# Side-chain swaps in a nanobody against a FeoA-like protein

The target is a bacterial ferrous iron transporter FeoA-like domain-containing protein.

Target sequence: MDLLMAPTGKIMRIIKIKLDGEQKKQLANMGFVENANITVLTENTGNIIVNVKDSRVGIGKDIAQRIIVVPE

Starting nanobody, numbered sequentially along the chain: EVQLVESGGGVVQPGGSLRLSCAASGFTFSFAPMYWYRQAAGIERELIAAIDFDGGTEYVDSVKGRFTISRDNSENTMYLQMNSLRAEDTGLYYCARTRVIGGVWYLDNNLIWGQGTLVTVSS

Computed backbone of the complex, before any changes:
Amino acid sequence: MDLLMAPTGKIMRIIKIKLDGEQKKQLANMGFVENANITVLTENTGNIIVNVKDSRVGIGKDIAQRIIVVPE
Amino acid sequence: EVQLVESGGGVVQPGGSLRLSCAASGFTFSFAPMYWYRQAAGIERELIAAIDFDGGTEYVDSVKGRFTISRDNSENTMYLQMNSLRAEDTGLYYCARTRVIGGVWYLDNNLIWGQGTLVTVSS
Repeated sequence: MDLLMAPTGKIMRIIKIKLDGEQKKQLANMGFVENANITVLTENTGNIIVNVKDSRVGIGKDIAQRIIVVPE
Repeated sequence: EVQLVESGGGVVQPGGSLRLSCAASGFTFSFAPMYWYRQAAGIERELIAAIDFDGGTEYVDSVKGRFTISRDNSENTMYLQMNSLRAEDTGLYYCARTRVIGGVWYLDNNLIWGQGTLVTVSS
């Protein structure tokens, strides 16, 4: 499932990132890499807030749709 | 007030080296993901290197193996060591930080920028 569909509070594992170039590098710098754990904390109309690599990170819903996760 | 001040730019010959510094103030530097961008004439700013709070690094392919990003949290300073410089590395080099609101680091295009430091690689 994509990250936007993930239930809040559930620890997920990233299996694919459907982005490349600068966006992928920016995500990787913040810990969004294959096999990393990620938890959706909050959603709003413009962003989702996730916990990744012990940081709270806000990403756009368009980016979240390109991050593919499974339950850990 | 958040400030980022780059220094260390200059004129060098191809194959030469420079070390850029980014002095940060007005925020808790040790928690901040930090970035180096560059801008050549007629081109948009491009990401070249990134470093997270734990020292993890990312590079674009064009600089990988030649440039090294680092940070010294005790001095609130990020560095870019540039080796094997080429003419195409000429440009204005900026340090940048993602914006933070209420303890959340936002990955968007609204970065906080320094003034830039000019690097010229010419024979």

All structures and outcomes described here are computed predictions, and none has been checked by experiment.

## Step 1: Trp105 and Tyr106

Methionine in place of Trp105 and serine in place of Tyr106, both in the binder's CDR3 loop, are expected to reduce affinity sharply. In the parent sequence, Trp105 rests against target Met30, and Tyr106 against Asn47, Ile49 and Gly58. Without the two rings, no reliable binding pose emerges, though neither swap can be blamed alone. Both are dropped.

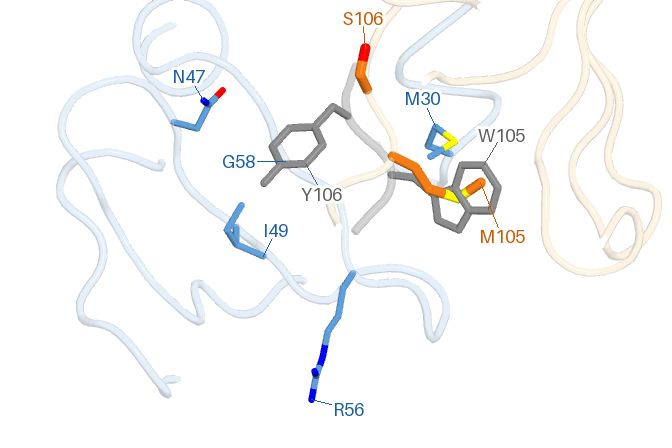
Methionine at 105 and serine at 106, overlaid on the parent pose near target Met30, Asn47 and Ile49, with old side chains gray, new ones orange and target residues blue. Throughout, dashed lines are the polar contacts of just the one model drawn; a bond that most other predictions lack is treated as absent in the text.

## Step 2: Ile51 and Tyr59

With threonine in place of Ile51 and leucine in place of Tyr59, in CDR2, the modelled interface deteriorates. The original residues hydrogen-bond through their backbones to target Asn29 and Lys25, respectively. The variant cannot be placed confidently, perhaps because one or both old side chains help position that backbone. The parent sequence stands.

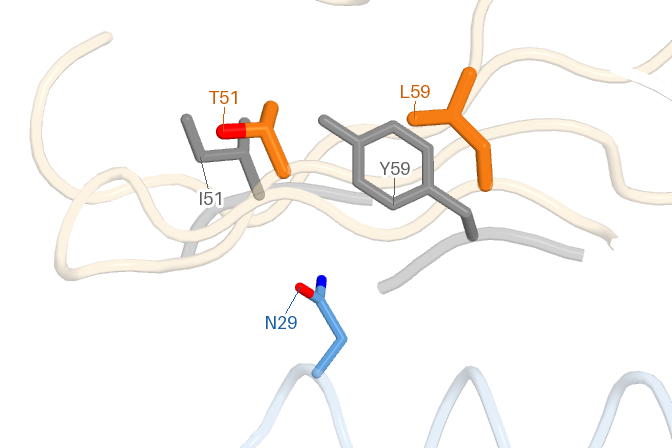
Threonine at 51 and leucine at 59, with target Asn29.

## Step 3: Pro33

Threonine in place of Pro33, in CDR1, is expected to reduce affinity and is not kept. Proline lies against Met30 on a target helix, offering a nonpolar ring and a restrained backbone. Threonine is more polar and flexible, which may be why its pose is uncertain.

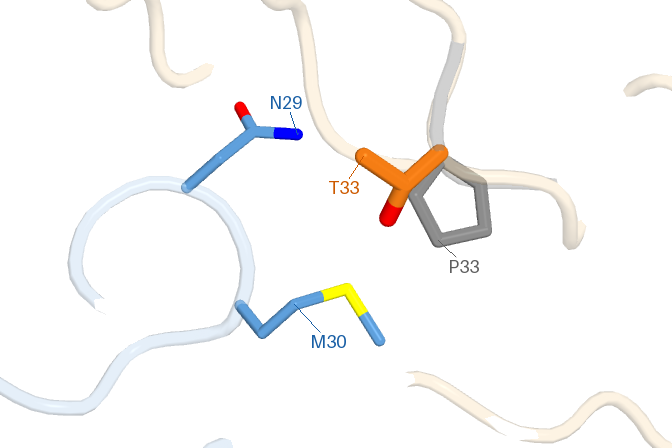
Threonine at 33, overlaid on the parent pose beside target Asn29 and Met30.

## Step 4: Val104

Threonine in place of Val104, in CDR3, makes the modelled interface deteriorate severely. Valine nestles against the target's strand residues Ile49, Arg56 and Val57. Threonine has nearly the same shape yet gives no dependable pose, suggesting that a hydroxyl is costly to bury here. Valine stays.

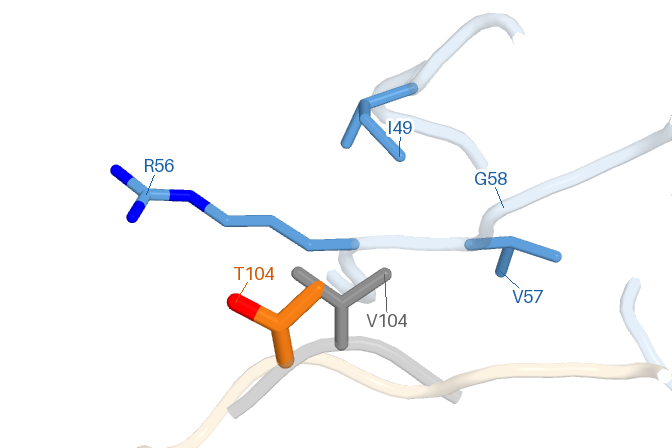
Threonine at 104, superimposed on the parent pose with target Ile49, Arg56 and Val57.

## Step 5: Val104

Leucine in place of Val104 is expected to reduce affinity greatly. It is nonpolar like valine, but finds no convincing fit against target Ile49, Arg56 and Val57. Hydrophobicity alone therefore seems insufficient: valine's smaller size and strand-favoring branched shape may also matter. The swap is discarded.

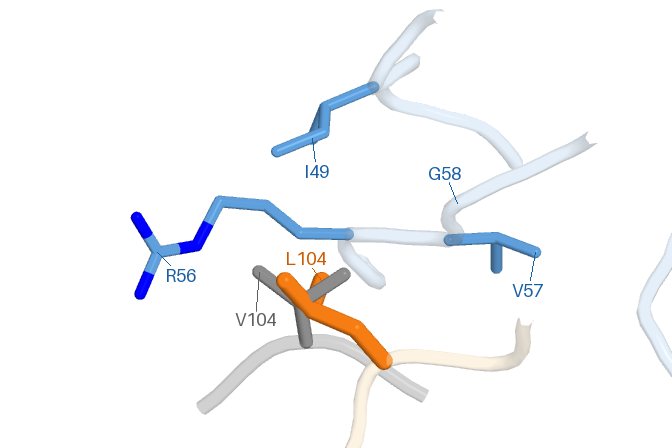
Leucine at 104, with target Ile49, Arg56 and Val57.

## Step 6: Asp52 and Phe53

With asparagine in place of Asp52 and arginine in place of Phe53, in CDR2, the modelled interface improves. Position 52 keeps its backbone hydrogen bond and packing with target Asn29 but gives up a salt bridge to Lys53. Position 53 trades packing against that lysine for a hydrogen bond to target Ser55, plausibly helped by arginine's reach.

Elsewhere, binder Met34 gains a backbone hydrogen bond to Asn29, and binder Glu58 and Val60 settle against target Lys25, with Glu58 leaving Asn29. The two swaps' contributions cannot be separated, and both enter the parent sequence.

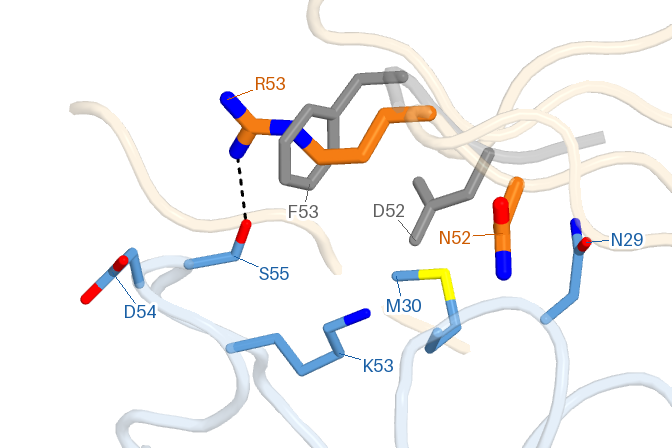
Asparagine at 52 and arginine at 53, with target Asn29, Lys53 and Ser55.

## Step 7: Glu58

Asparagine in place of Glu58, in CDR2, leaves expected affinity about the same. Glutamate touches target Lys25 and Ala28, whereas asparagine keeps only Lys25 and hydrogen-bonds to its backbone. Binder Tyr35 and Leu47 also gain hydrogen bonds. Such bonds need not bring a net benefit, since polar groups give up water to form them. Glutamate is retained.

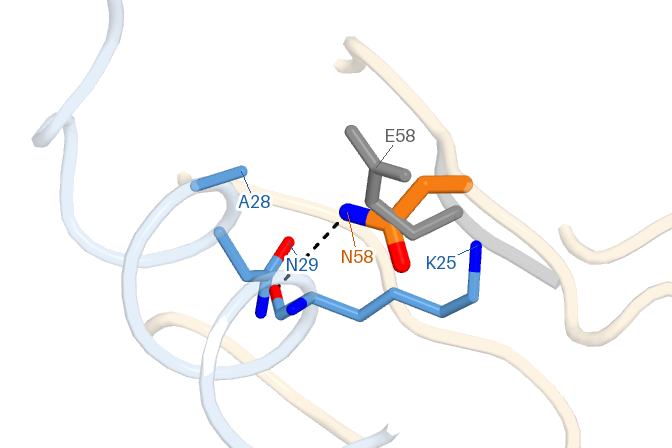
Asparagine at 58, with target Lys25, Ala28 and Asn29.

## Step 8: Arg53

Histidine in place of the binder's Arg53 causes the modelled interface to deteriorate badly. Arginine hydrogen-bonds to target Ser55, while the variant has no trustworthy pose. Shorter and mostly neutral, histidine may be unable to bridge that distance. Arginine stays.

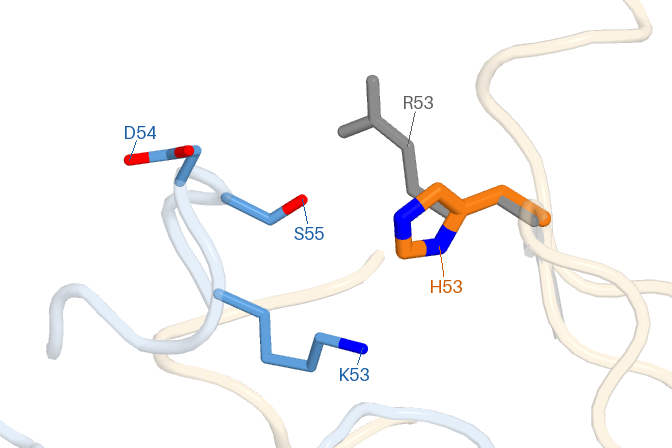
Histidine at binder position 53, overlaid on the parent pose near target Lys53, Asp54 and Ser55.

## Step 9: Trp105

Leucine in place of Trp105 is expected to reduce affinity. The strand-like backbone hydrogen bonds to target Arg56 and Gly58 survive, and leucine touches Met30, which tryptophan does not in this parent sequence. However, binder Met34 and Tyr35 lose their contacts with target Asn29, while Tyr37 and Asn52 gain others. The large ring may help seat the wider interface, and it is kept.

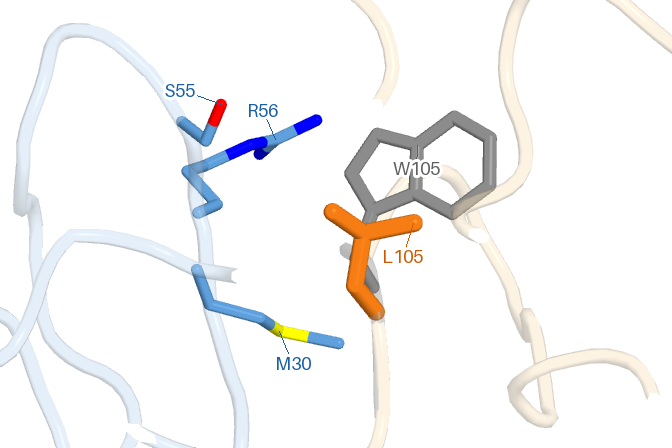
Leucine at 105, with target Met30, Ser55 and Arg56.

## Step 10: Arg53

With asparagine in place of the binder's Arg53, a large reduction in affinity is expected. The parent's hydrogen bond to target Ser55 gives way to an unresolved pose. Asparagine and histidine can both form hydrogen bonds, so arginine's advantage probably lies in its length or charge. The swap is dropped.

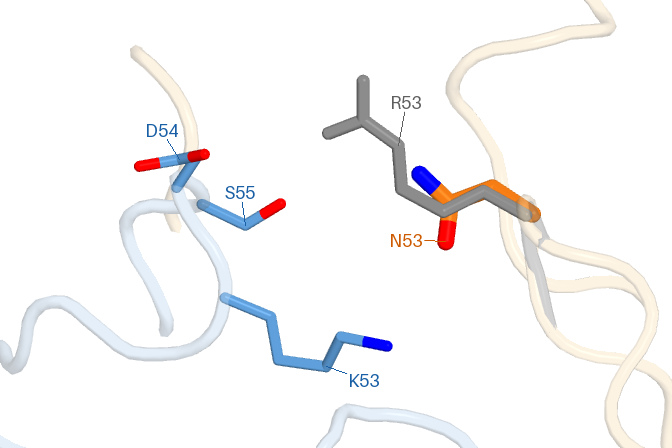
Asparagine at binder position 53, superimposed on the parent pose near target Lys53, Asp54 and Ser55.

## Step 11: Pro33 and Trp105

Serine in place of Pro33, together with lysine in place of Trp105, makes the modelled interface deteriorate steeply. Proline had met target Met30, and tryptophan's backbone had paired with Arg56 and Gly58, but now no arrangement is predicted reliably. Losing two largely nonpolar rings is a plausible cause, although each one's share is unknown. Neither swap is kept.

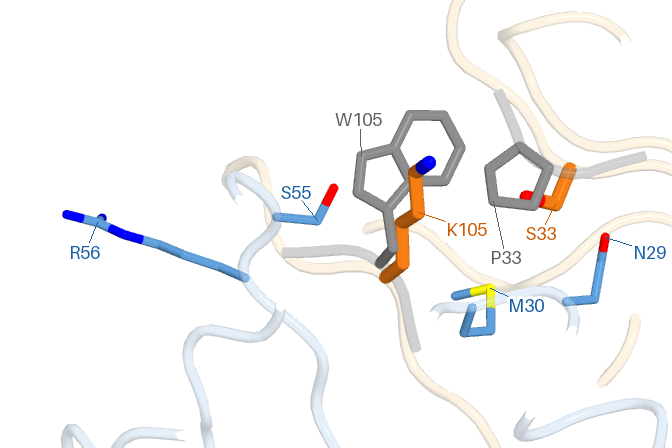
Serine at 33 and lysine at 105, with target Asn29, Met30 and Arg56.

## Step 12: Leu107

Asparagine in place of Leu107, in CDR3, is expected to reduce affinity drastically. Leucine links two parts of the target: its side chain lies against helix residues Gln26, Leu27 and Met30, while its backbone pairs with strand residue Gly58. A polar amide probably suits this largely greasy patch poorly, and the variant has no clear pose. Leucine remains.

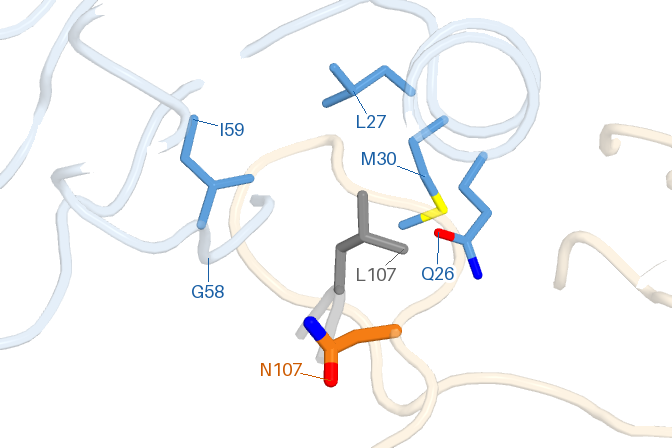
Asparagine at 107, overlaid on the parent pose with target Leu27, Met30 and Gly58.

## Step 13: Tyr35

With threonine in place of Tyr35, in CDR1, the modelled interface deteriorates greatly. Tyrosine spans target Gln26 and Asn29 and hydrogen-bonds to the latter. Threonine keeps a hydroxyl but lacks the ring's reach and surface, which may explain why the binder cannot be placed securely. Tyrosine is retained.

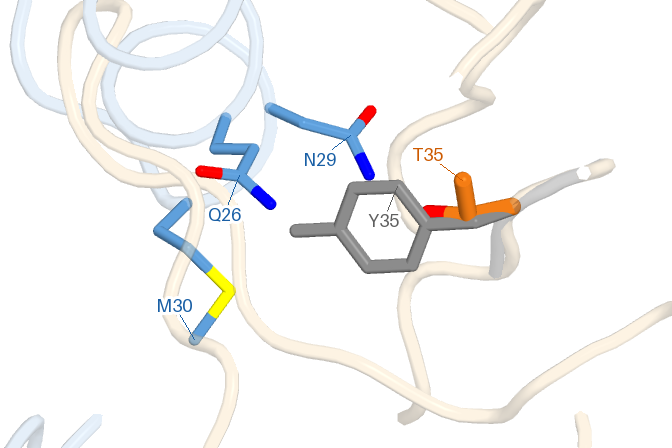
Threonine at 35, superimposed on the parent pose beside target Gln26, Asn29 and Met30.

## Step 14: Gly102

Aspartate in place of Gly102, in CDR3, is expected to enhance affinity greatly. Neither residue makes lasting contact with the target, and the only shift is that binder Tyr35 moves its hydrogen bond from target Asn29 to the backbone of Gln26. The contacts do not explain so large a gain, though reduced loop flexibility or longer-range electrostatics might. Asp102 joins the parent sequence.

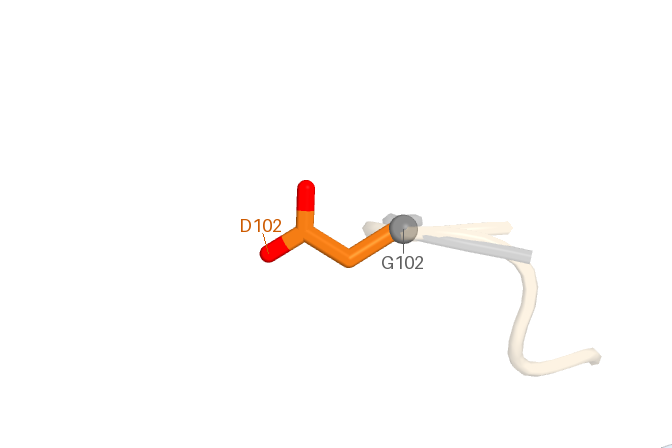
Aspartate at 102, with no target residue near enough to draw.

## Step 15: Phe31

With isoleucine in place of Phe31, in CDR1, the modelled interface is essentially unchanged. Neither side chain consistently touches the target, which fits a neutral exchange of nonpolar residues. The parent sequence keeps phenylalanine.

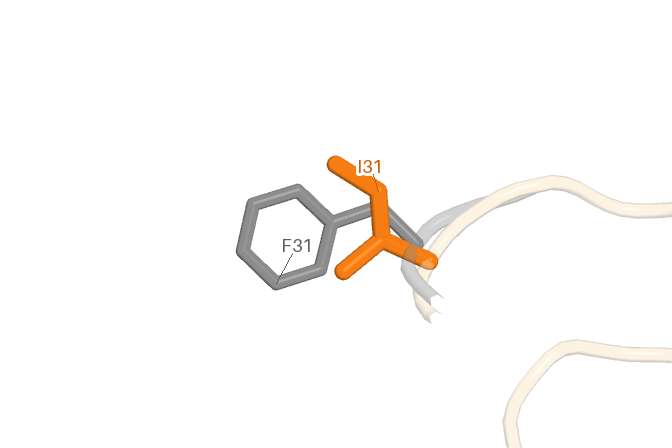
Isoleucine at 31, with no target residue close enough to show.

## Step 16: Thr98

Proline in place of Thr98, in CDR3, improves the modelled interface by a wide margin. Threonine touches target Met30, whereas proline has no persistent target contact. Binder Tyr37 gains packing and a hydrogen bond with target Glu22, and Asn52 bonds to the backbone of Asn29. Meanwhile, binder Met34 and Tyr35 let go of Asn29, and Tyr35 loses its bond to Gln26.

The benefit is presumably indirect, with proline restraining the base of the loop in a useful shape. Pro98 is carried forward.

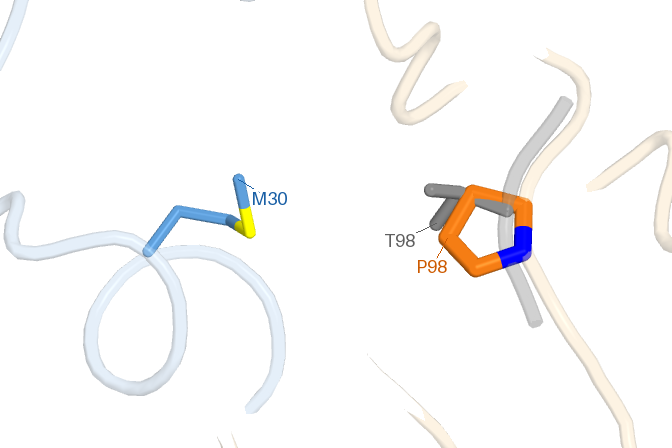
Proline at 98, with target Met30.

## Step 17: Tyr106

Arginine in place of Tyr106 is expected to reduce affinity severely. Tyrosine covers target Asn47, Ile49 and Gly58, but arginine only grazes Met30, Asn47 and Gly58. The contact shifts along the target helix seen in step 16 also reverse. A flat ring seems to fit this strand surface better than a flexible, charged chain, and tyrosine stays.

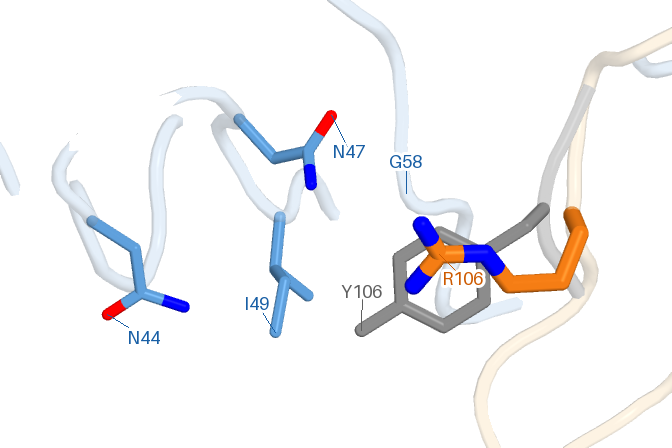
Arginine at 106, with target Asn47, Ile49 and Gly58.

## Step 18: Trp105

With histidine in place of Trp105, the modelled interface deteriorates. Both residues touch target Met30 and pair with the backbone of Arg56 and Gly58, so the contacts do not account for the loss. As with leucine, a smaller nonpolar surface may be responsible. The swap is set aside.

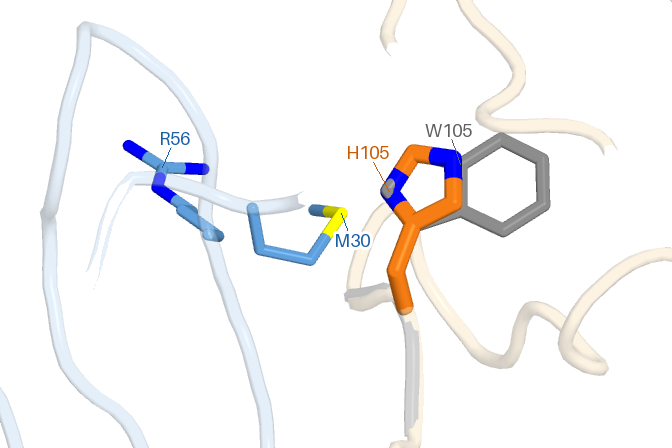
Histidine at 105, with target Met30 and Arg56.

## Step 19: Gly56 and Val104

Histidine in place of Gly56, in CDR2, and tyrosine in place of Val104 are together expected to reduce affinity sharply. Histidine leans on target Asn29, which glycine only brushes. Tyrosine keeps valine's contacts with target Ile49 and Arg56 but loses Val57. Excess bulk at 104 would agree with step 5, although histidine may contribute too. Neither swap is adopted.

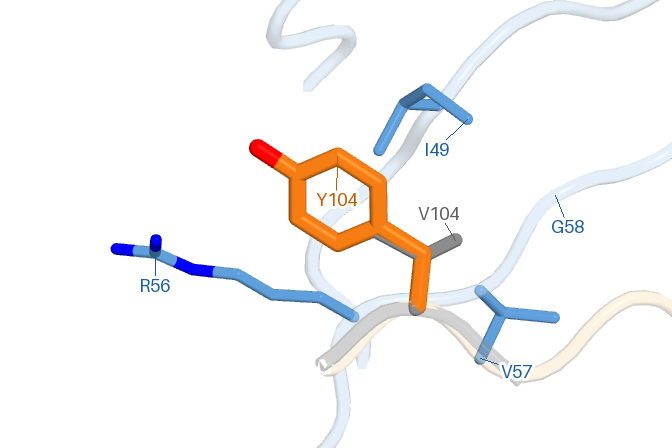
Tyrosine at 104, with target Ile49, Arg56 and Val57.

## The resulting design

The best design in the series carries Asn52, Arg53, Pro98 and Asp102. Its interface is modelled with confidence and is greatly improved over the starting one.

Final sequence: EVQLVESGGGVVQPGGSLRLSCAASGFTFSFAPMYWYRQAAGIERELIAAINRDGGTEYVDSVKGRFTISRDNSENTMYLQMNSLRAEDTGLYYCARPRVIDGVWYLDNNLIWGQGTLVTVSS

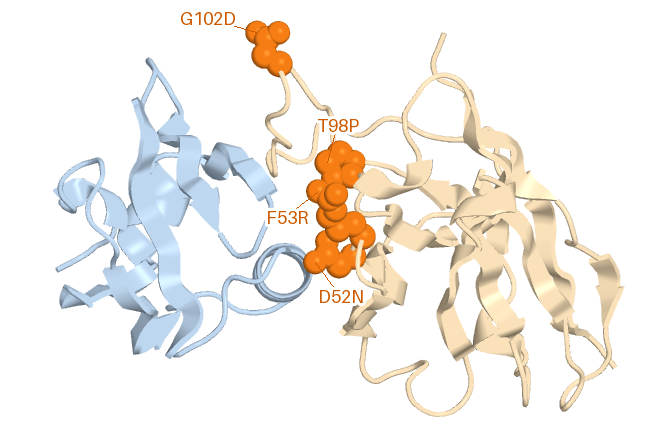
The whole final complex, with the target pale blue, the binder pale orange and side chains that differ from the start as orange spheres.

## What this target wants from a binder

The predictions favor a CDR3 whose backbone pairs with target Arg56 and Gly58 and presents closely fitted side chains: compact, nonpolar valine at 104, large aromatic rings at 105 and 106, and leucine at 107 against target Leu27 and Met30.

Along the target helix, they favor the binder's Pro33 against Met30 and Tyr35 against Gln26, with framework Tyr37 hydrogen-bonding to Glu22 and Gln26. In CDR2, the preferred pair is asparagine at 52, beside target Asn29, and a long arginine at 53 reaching Ser55. Pro98 and Asp102 are strongly favored without steady target contact, possibly because they shape the loop.

The models argue against polar or larger residues at binder position 104, smaller ones at 105, arginine at 106 and a polar amide at 107. They also disfavor giving up the rings of Pro33 and Tyr35, or shortening Arg53 to histidine or asparagine.